# Antibody design against the TRAM domain of RimO

This site poses a problem of mixed chemistry. Small hydrophobic side chains lie among acidic residues and arginines, on a surface made of both strands and loops. A binder has to cover the nonpolar patches while finding partners for the charges and backbone groups that it takes away from water.

The target was the TRAM domain of the ribosomal protein uS12 methylthiotransferase RimO from Cutibacterium acnes, and the binder was an antibody Fv. None of these binders was made or assayed; all structures and outcomes are predictions.

Target sequence: EDRIGTRGRVMVEEIDEAVIGRAEHQGPEVDGCVTLVDAAAVSVGDIVDVEFVGSDGVDLVARPAN

Starting design: VH: QVQLVQSGAEVKKPGASVKVSCKASGYTFLMYFMEWVRQAPRQGLEWMGEILPILGLIRLNQKFKDRVTMTRDTSTSTVYMELSSLRSEDTAVYYCARLSGLGMFDYWGQGTLVTVSS VL: DIVMTQTPLSLSVTPGQPASISCRSSQSLLDSDGYTLLYWYLHKPGQPPQLLIYEVSNRFSGVPDRFSGSGSGTDFTLKISRVEAEDVGVYYCMQNLELPVTFGGGTKVEIK

Predicted starting complex, target first:
Amino acid sequence: EDRIGTRGRVMVEEIDEAVIGRAEHQGPEVDGCVTLVDAAAVSVGDIVDVEFVGSDGVDLVARPAN
Amino acid sequence: QVQLVQSGAEVKKPGASVKVSCKASGYTFLMYFMEWVRQAPRQGLEWMGEILPILGLIRLNQKFKDRVTMTRDTSTSTVYMELSSLRSEDTAVYYCARLSGLGMFDYWGQGTLVTVSS
Amino acid sequence: DIVMTQTPLSLSVTPGQPASISCRSSQSLLDSDGYTLLYWYLHKPGQPPQLLIYEVSNRFSGVPDRFSGSGSGTDFTLKISRVEAEDVGVYYCMQNLELPVTFGGGTKVEIK
């Protein structure tokens, strides 16, 4: 929640109906993930600069940084 | 296959409201901001605002903030833009568009003509 | 608000000849991560606008290579190396660096 309005980097881990990744500060055993919105041409393993815009339950929601 | 289909043309009187719909298909509706842009006769394009369906997060052009309401219906993959207190200057074609990447409007609806007769 | 100024207002081009459209912004469109958030759209008669170029110089999927974009800071150009009949319409530049998103006034391209 305190991350909203801030920037960070997200590594893409899964691409299905949603693009899901982890922020730099999250460990592999953290329950929450980052949902990447507005994604264009991303692949698993990509590191994307983002802005955090909200949360959906325990997961953060981020968009590509501008 | 990304497709944005908008509701049909409307004729309104000054002071009324209009609600334009934009139904999305061919992509994951929740995961992309939807933009609204209008074009008045013989004028350019004017951004009105945007909504992110997963959060219901809305950002509006300050010019319209008191007159525009945006909503979404996730069960039908549809966004709505409602403009109230209509004036003749609001006569325009209204477009929805999907935002992708760092800010590109990559797919657009067919447009909805709204005519406000004074 | 960032003001976007396009020149010329219209072009009448012989088929097969080049065309060049200028767009200037009232402030730099460079973001903090080094991206320049300038976009070009074509609005053909009877169709919705379509994206041509994103982030100054990248062609969107399906856009012919006769379209190219260039520029930096506040000064940007769209070029069509050989104008074809299907290129007729109004071209708009757009910035999405800060809200409100703003467009240039448009450049009408027609075949003479």
């Amino acid at each position: 929640e305190d991350r909203i309005g801030t920037r960070g980097r997200v590594m893409v881990e899964e691409i299905d109906e949603a693009v899901i990744g982890r922020a730099e500060h999250q460990g592999p055993e953290v329950d929450g993930c980052v949902t990447l919105v507005d994604a264009a041409a991303v692949s698993v393993g990509d590191i994307v600069d983002v802005e955090f815009v909200g949360s959906d339950g325990v997961d953060l929601v981020a968009r590509p940084a501008n | 296959q990304v497709q944005l289909v908008q509701s049909g043309a409307e004729v309104k009187k000054p002071g009324a409201s209009v609600k334009v719909s934009c139904k999305a298909s061919g992509y994951t509706f929740l995961m992309y901001f939807m933009e609204w842009v209008r074009q008045a006769p013989r004028q350019g394009l004017e951004w009105m605002g945007e909504i992110l369906p997963i959060l219901g997060l809305i950002r509006l052009n300050q010019k319209f903030k008191d007159r525009v309401t945006m909503t979404r219906d996730t069960s039908t993959s549809t966004v709505y833009m409602e403009l109230s207190s209509l004036r003749s200057e609001d006569t325009a074609v209204y477009y929805c568009a999907r935002l992708s990447g760092l800010g590109m409007f990559d797919y657009w609806g067919q447009g909805t003509l709204v005519t406000v007769s004074s | 608000d960032i003001v976007m100024t396009q020149t010329p207002l219209s072009l009448s081009v012989t088929p097969g000849q080049p065309a060049s459209i200028s767009c200037r912004s009232s402030q730099s469109l460079l973001d903090s991560d080094g991206y320049t958030l300038l976009y070009w759209y074509l609005h053909k008669p009877g169709q919705p606008p379509q994206l041509l170029i994103y982030e100054v110089s990248n062609r969107f999927s399906g856009v012919p290579d006769r379209f190219s974009g260039s520029g930096s800071g506040t000064d940007f150009t769209l070029k069509i190396s050989r104008v074809e009949a299907e290129d007729v319409g109004v071209y708009y530049c757009m910035q999405n660096l800060e809200l409100p998103v703003t467009f240039g006034g448009g450049t009408k391209v027609e075949i003479k």

Binder residues carry H: or L: for the heavy or light chain, and target residues have no prefix. Numbering is sequential along each chain and follows no antibody scheme. Each trial was built on the best design so far, the incumbent, and compared with it.

In the starting model, H:Met31, H:Phe33 and H:Gly101 used their backbones to hydrogen-bond with Asp38, in a target loop. CDR-H2 covered the valines nearby, while H:Leu102 and CDR-L1 met the end of the target chain, from Pro64 to Asn66.

## CDR-H1 and CDR-L1

Trial 1 combined H:T28K, H:L57I and L:D31E, and ranked far worse than the starting design. H:Thr28 had hydrogen-bonded to the backbone of Glu17, H:Leu57 had grazed Val53, and L:Asp31 had rested against Asn66. The variant could not be placed reliably on the target, so there were no new contacts to explain the drop.

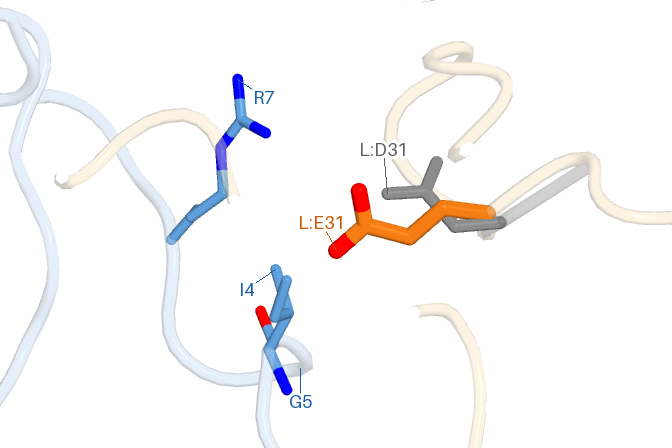
L:D31E near Ile4, Gly5 and Arg7, with the old binder laid onto the new pose; old side chains are gray, new ones orange and target residues blue. These views use one predicted model apiece and draw its polar contacts as dashes; some don't hold up in repeat predictions, and the text doesn't count them.

With H:Y32H, H:I54K and L:L37Y, trial 2 ranked about level with the incumbent, which was retained. H:Lys54 formed a salt bridge with Asp56, where isoleucine had only packed, and also lay against Thr35 and Val61. H:His32 stayed on Asp38 but lacked the tyrosine's hydrogen bond to the Ala39 backbone. L:Tyr37 touched Asn66 more lightly than leucine had, although L:Tyr35 gained a hydrogen bond there. Gains and losses may have cancelled.

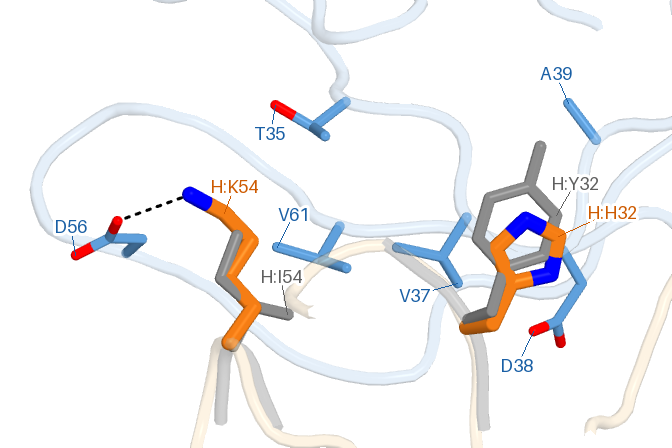
H:I54K and H:Y32H with Thr35, Val37, Asp38, Ala39, Asp56 and Val61.

Trial 3 paired L:D31E with L:L37N in CDR-L1 and ranked far worse. Both original residues had packed against Asn66. Lengthening one while making the other polar may have unsettled this edge of the site, but the resulting pose was too uncertain to show it.

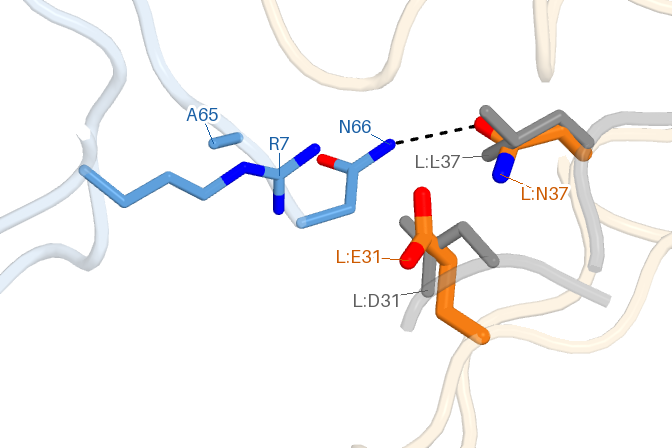
L:D31E and L:L37N with Arg7, Ala65 and Asn66.

## The Asp38 loop and the neighboring strands

The changes in trial 4 were H:Y32R, H:F33N and H:M104W, and the design ranked far worse. H:Tyr32 had packed against Asp38 and H:Phe33 against Arg63, while H:Met104 had just reached Ala40. No dependable pose emerged. Removing two aromatic rings from the middle of the interface was a plausible cause, though the bulky tryptophan could also have contributed.

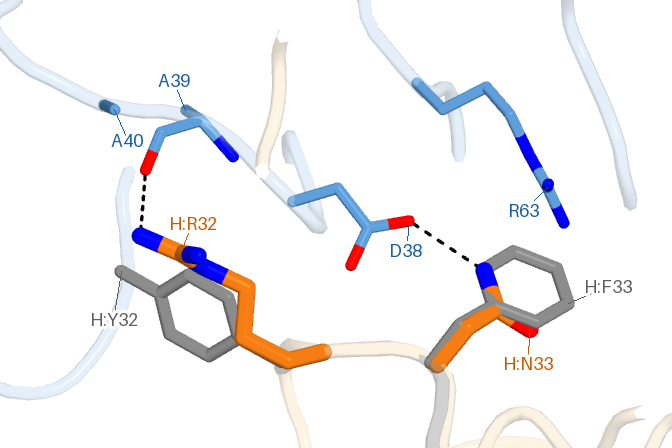
H:Y32R and H:F33N with Asp38, Ala39, Ala40 and Arg63.

Trial 5 introduced H:T28R, H:L55D and H:L57M; it too ranked far worse, and its binding mode was unresolved. H:Leu55 had covered Val53, Gly54 and Val61, a nonpolar strand surface that would offer a carboxylate little in return for its lost water. That likely cost could not be separated from the changes beside Glu17 and Val53.

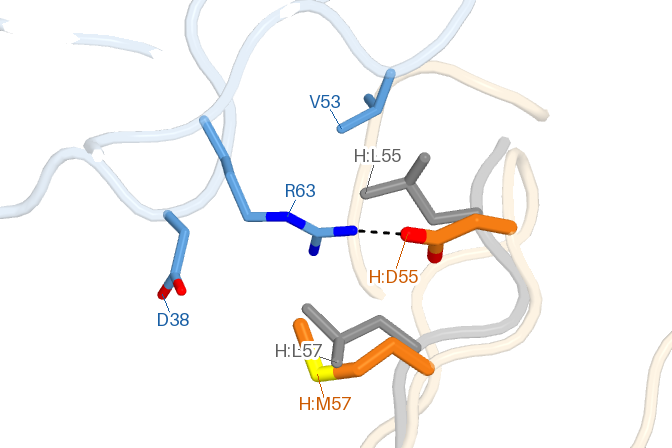
H:L55D and H:L57M near Asp38, Val53 and Arg63, with the old binder overlaid on the new pose.

H:L57I and L:D31E together ranked slightly worse in trial 6. The isoleucine only skimmed the strand, as leucine had, and the glutamate stayed against Asn66. CDR-L1 gained backbone hydrogen bonds to Asn66, but lost the bond from L:Ser32 to Arg7 and the packing of L:Leu37. Trial 1 had differed only by also carrying H:T28K, so the lysine appeared harmful in that combination.

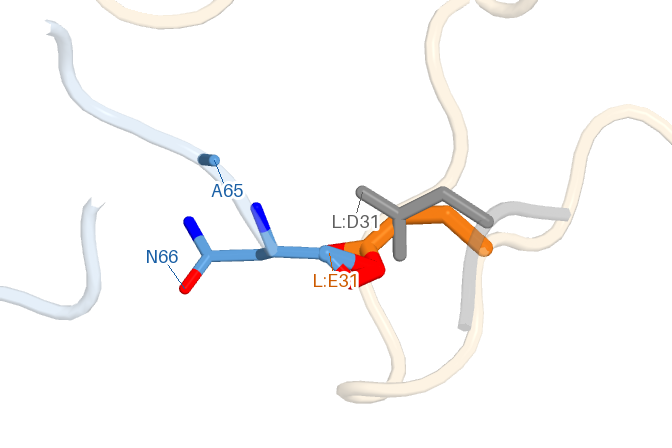
L:D31E beside Ala65 and Asn66.

Trial 7, with H:M31L, H:L57I and H:L102N, ranked far worse and gave no trustworthy placement. H:Met31 had lain against Ala18 and Thr35, and H:Leu102 against Pro64 and Ala65. A branched side chain might have fitted the first surface poorly, or an amide the second, but neither change was isolated.

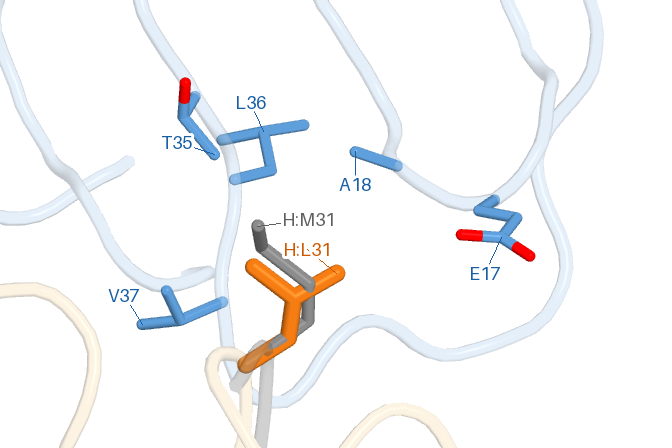
H:M31L with Glu17, Ala18, Thr35, Leu36 and Val37.

## The Glu17 edge and the CDR3 loops

Trial 8 brought together H:T28K, H:L99I and L:L99H, and ranked far better, becoming the new incumbent. H:Lys28 replaced the threonine's backbone hydrogen bond with a salt bridge to Glu17, a natural pairing for an acidic loop residue. H:Ile99 only brushed Asp38 and Arg63, where leucine had packed against Asp38, and neither residue at L:99 made a steady contact. Elsewhere, H:Phe33 reached Val37 and H:Arg59 formed a salt bridge with Glu51, while H:Leu55 left Val53 and L:Ser32 lost its bond to Arg7.

The new charge pairs may have helped. However, the same lysine had been present in trial 1, so the gain could be assigned only to the three changes together.

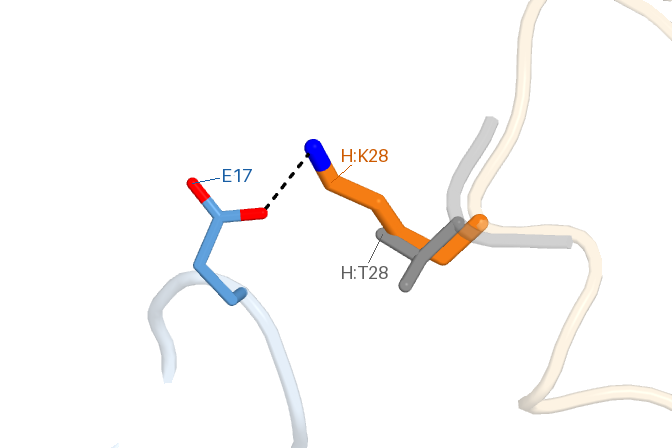
H:T28K beside Glu17.

After H:K28N and H:I54F in trial 9, the ranking was essentially unchanged, and neither change was kept. H:Asn28 gave up the salt bridge for a hydrogen bond to the Glu17 backbone. H:Phe54 settled on Thr35 and Val61, where the incumbent's isoleucine had no steady contact, while H:Leu55 lost Gly54 and Val61. Either the salt bridge was worth little or the new packing made up for it.

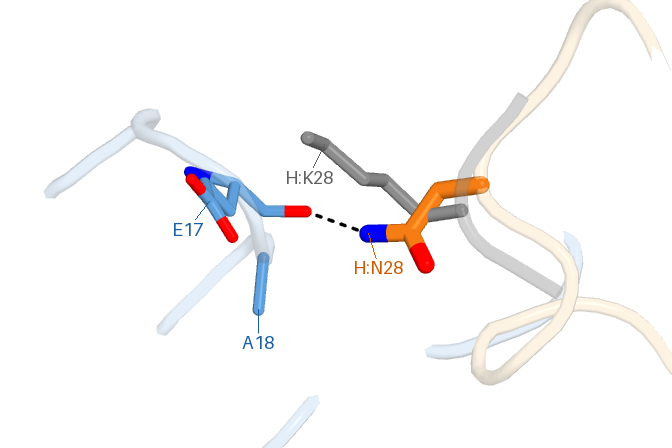
H:K28N beside Glu17 and Ala18.

Trial 10 carried H:L52I, H:S100H and H:M104I and ranked far worse. H:Ile52 preserved the contact with Val37. Histidine packed against Asp38, where the small serine had lightly touched Asp38, Ala39 and Ala40, and H:Ile104 no longer reached Ala40. H:Tyr32 lost its bond to Ala39, and H:Leu57 lost the packing on Val53 that it had in the incumbent. The altered CDR-H3 may have disturbed the fit around the target loop.

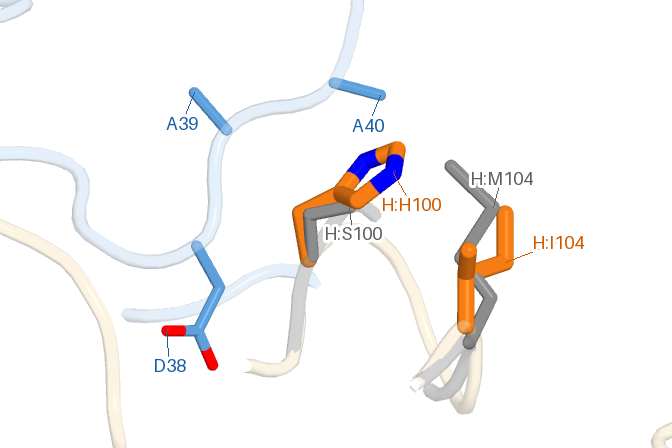
H:S100H and H:M104I with Asp38, Ala39 and Ala40.

## The light-chain loops and the CDR-H2 rim

Two adjacent changes, L:T36N and L:L37N, ranked better in trial 11 and were carried forward. Position L:36 had no steady contact before or after. L:Asn37 gave up the leucine's packing on Asn66, and L:Asp33 stopped packing against Asp49. Easing that meeting of two acids might have helped, but no new contact accounted for the gain. L:L37N had also been part of trial 3, which suggested that its effect depended on the surrounding sequence.

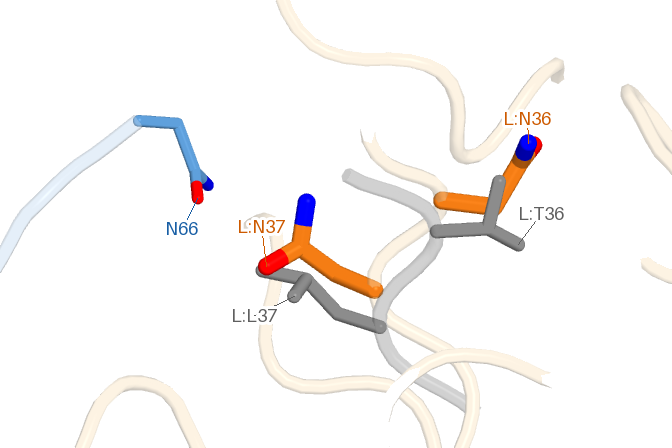
L:L37N and L:T36N near Asn66.

Trial 12 made the changes H:L57I, H:I58A and L:L29I and ranked about the same, leaving the incumbent in place. H:Ile57 covered Val53 as leucine had, and the other two positions stayed out of steady contact. Added contacts elsewhere, including H:Phe33 with Val53, brought no clear benefit. In this background, either aliphatic side chain seemed adequate at H:57.

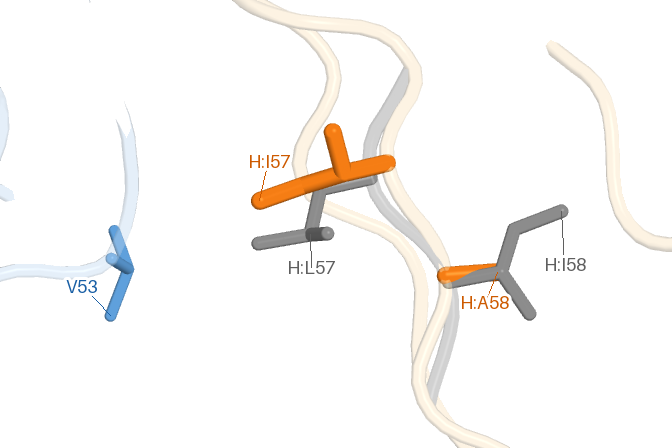
H:L57I and H:I58A near Val53.

In trial 13, L:D31E, L:P100A and L:V101A ranked slightly better, and all three entered the incumbent. Glutamate lay against Asn66 just as aspartate had. The two CDR-L3 positions had no steady target contact in either form, but their neighbor L:His99 now packed against Arg63. Replacing proline and valine may have let the loop present the histidine differently. Given its earlier trials, L:D31E could not be counted as helpful in itself.

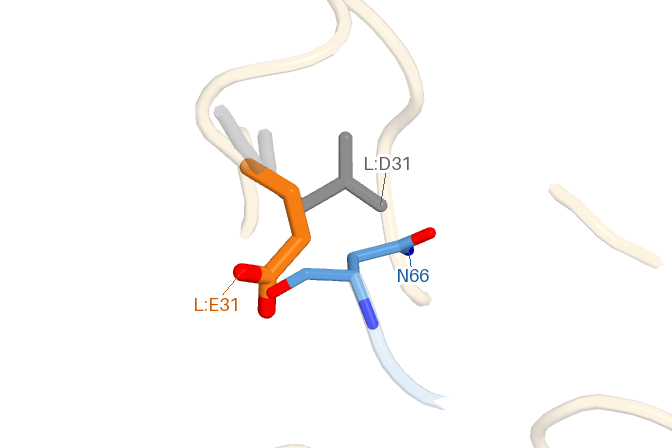
L:D31E beside Asn66.

## The CDR3 loops around Arg63 and Pro64

Trial 14 tried H:L57M, H:G101K and L:H99T, which ranked far worse and left the pose in doubt. In the incumbent, H:Leu57 covered Val53, H:Gly101 paired backbone to backbone with Asp38, and L:His99 both packed against Arg63 and hydrogen-bonded to the Pro64 backbone. Glycine permits a close approach that lysine could obstruct, and threonine may have been too short to stand in for histidine.

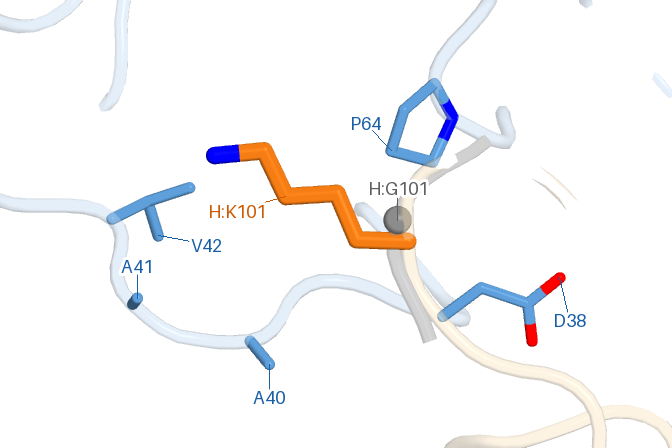
H:G101K with Asp38, Ala40, Ala41, Val42 and Pro64.

H:L102N joined two reversions, L:E31D and L:H99L, in trial 15, and the result ranked worse. H:Asn102 only grazed Pro64, Ala65 and Asn66, which leucine had covered, and L:Leu99 kept neither of the histidine's contacts. L:Asp31 gained a hydrogen bond to Asn66, while L:Asp33 lost its packing there. The extra bond apparently did not repay the loss of contact around Pro64.

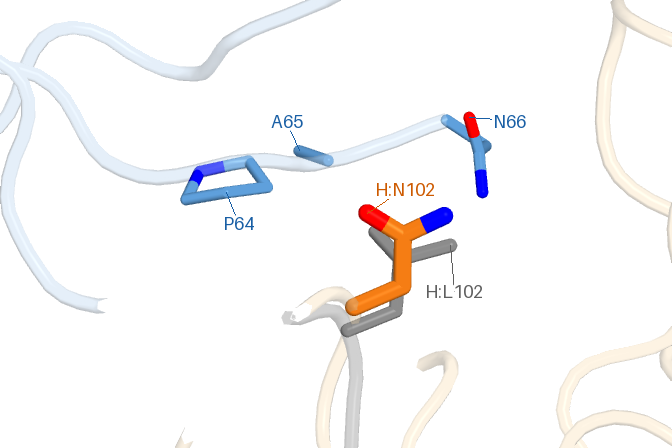
H:L102N with Pro64, Ala65 and Asn66.

Trial 16 combined H:I99L with the same L:E31D and L:H99L, and ranked far worse. No convincing complex was predicted. The changes removed the histidine that had met Arg63 and Pro64, shortened the acid beside Asn66, and restored leucine at position 99 of both chains. H:Ile99 had hardly touched the target, so any part it played may have been in shaping CDR-H3.

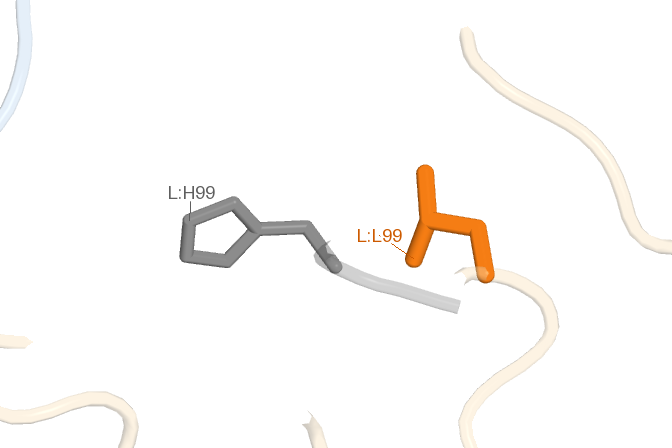
L:H99L with the old binder laid onto the new pose and no target residue near enough to draw.

## The heavy chain around Ala18, Val37 and Asp38

For trial 17 the changes were H:F33W, H:I99K and L:Y35T; the design ranked far worse and could not be positioned with confidence. H:Phe33 had contacted Val37, Asp38 and Arg63, whereas L:Tyr35 had no steady target partner. A larger ring in that central position, or a charge replacing H:Ile99 near Arg63, could have disrupted the fit.

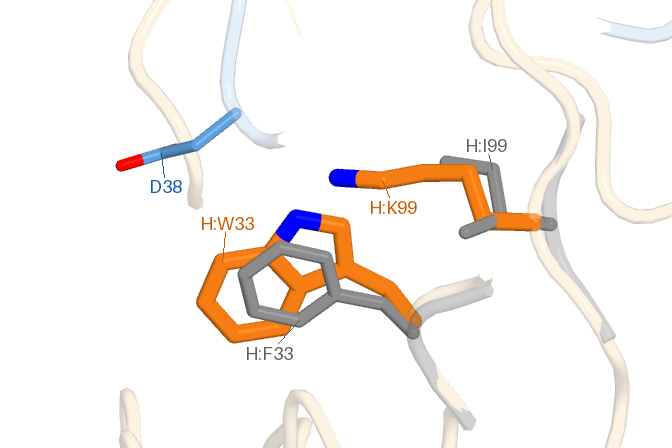
H:F33W and H:I99K near Asp38, with the old binder superimposed on the new pose.

Trial 18, comprising H:M31V, H:E50Y and L:H99Y, also ranked far worse. H:Met31 had packed against Ala18, H:Glu50 had formed a salt bridge with Arg63, and L:His99 had lain against the same arginine. Exchanging two of its partners for tyrosines removed a complementary charge and added bulk. With no reliable new pose, this remained only a possible explanation.

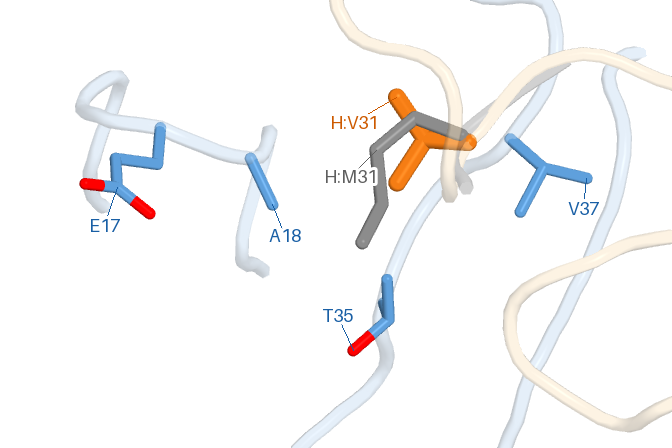
H:M31V with Glu17, Ala18, Thr35 and Val37.

With H:M31L, H:I99L and L:D33G, trial 19 ranked far worse. H:Leu31 kept both the Ala18 contact and the backbone bond to Asp38, and H:Leu99 packed against Asp38 more fully than isoleucine had. L:Gly33 removed a like charge near Asp49, along with a contact to Asn66. These local effects did not explain so large a drop. The cost may have been indirect, since H:Tyr32 lost its bond to Ala39 and L:His99 its packing on Arg63.

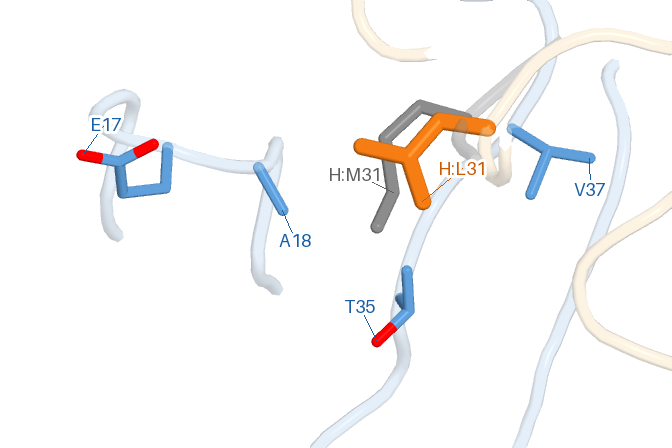
H:M31L with Glu17, Ala18, Thr35 and Val37.

## The whole interface

The best design was that of trial 13, which ranked far better than the start and had a confidently predicted interface. It carried H:T28K, H:L99I and L:L99H from trial 8, L:T36N and L:L37N from trial 11, and L:D31E, L:P100A and L:V101A from trial 13.

Final design: VH: QVQLVQSGAEVKKPGASVKVSCKASGYKFLMYFMEWVRQAPRQGLEWMGEILPILGLIRLNQKFKDRVTMTRDTSTSTVYMELSSLRSEDTAVYYCARISGLGMFDYWGQGTLVTVSS VL: DIVMTQTPLSLSVTPGQPASISCRSSQSLLESDGYNNLYWYLHKPGQPPQLLIYEVSNRFSGVPDRFSGSGSGTDFTLKISRVEAEDVGVYYCMQNLEHAATFGGGTKVEIK

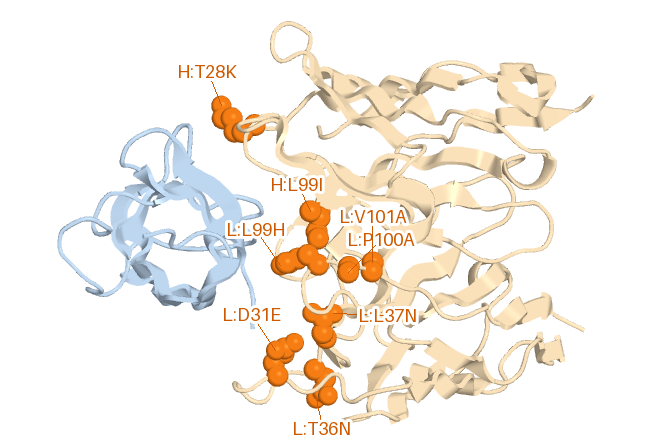
The final complex, with the target in pale blue, the binder in pale orange and the side chains that differ from the start as orange spheres.

The predictions favored a binder that held the Asp38 loop through backbone hydrogen bonds from H:Met31, H:Phe33 and H:Gly101, with H:Tyr32 bonding to Ala39. Nonpolar side chains surrounded that center: H:Phe33 and H:Leu52 on Val37, H:Leu55 on Gly54 and Val61, leucine or isoleucine at H:57 on Val53, and H:Leu102 on Pro64 through Asn66.

The favored design also met the target's charges with opposite ones, pairing H:Glu50 with Arg63, H:Arg59 with Glu51, L:Glu98 with Arg7 and H:Lys28 with Glu17, although the last appeared replaceable. Histidine at L:99 added packing and a hydrogen bond at Arg63 and Pro64. It and the isoleucine at H:99 were present in every design that improved on an incumbent.

Because the changes came in groups, the warnings were tentative. The predictions disfavored combinations that put polar residues at H:55 or H:102, enlarged H:Ser100 or H:Gly101, or replaced H:Met31, H:Phe33, H:Glu50, H:Ile99 or L:His99. They left more room at H:54 and in parts of the light-chain loops, where the value of a change seemed to depend on what accompanied it.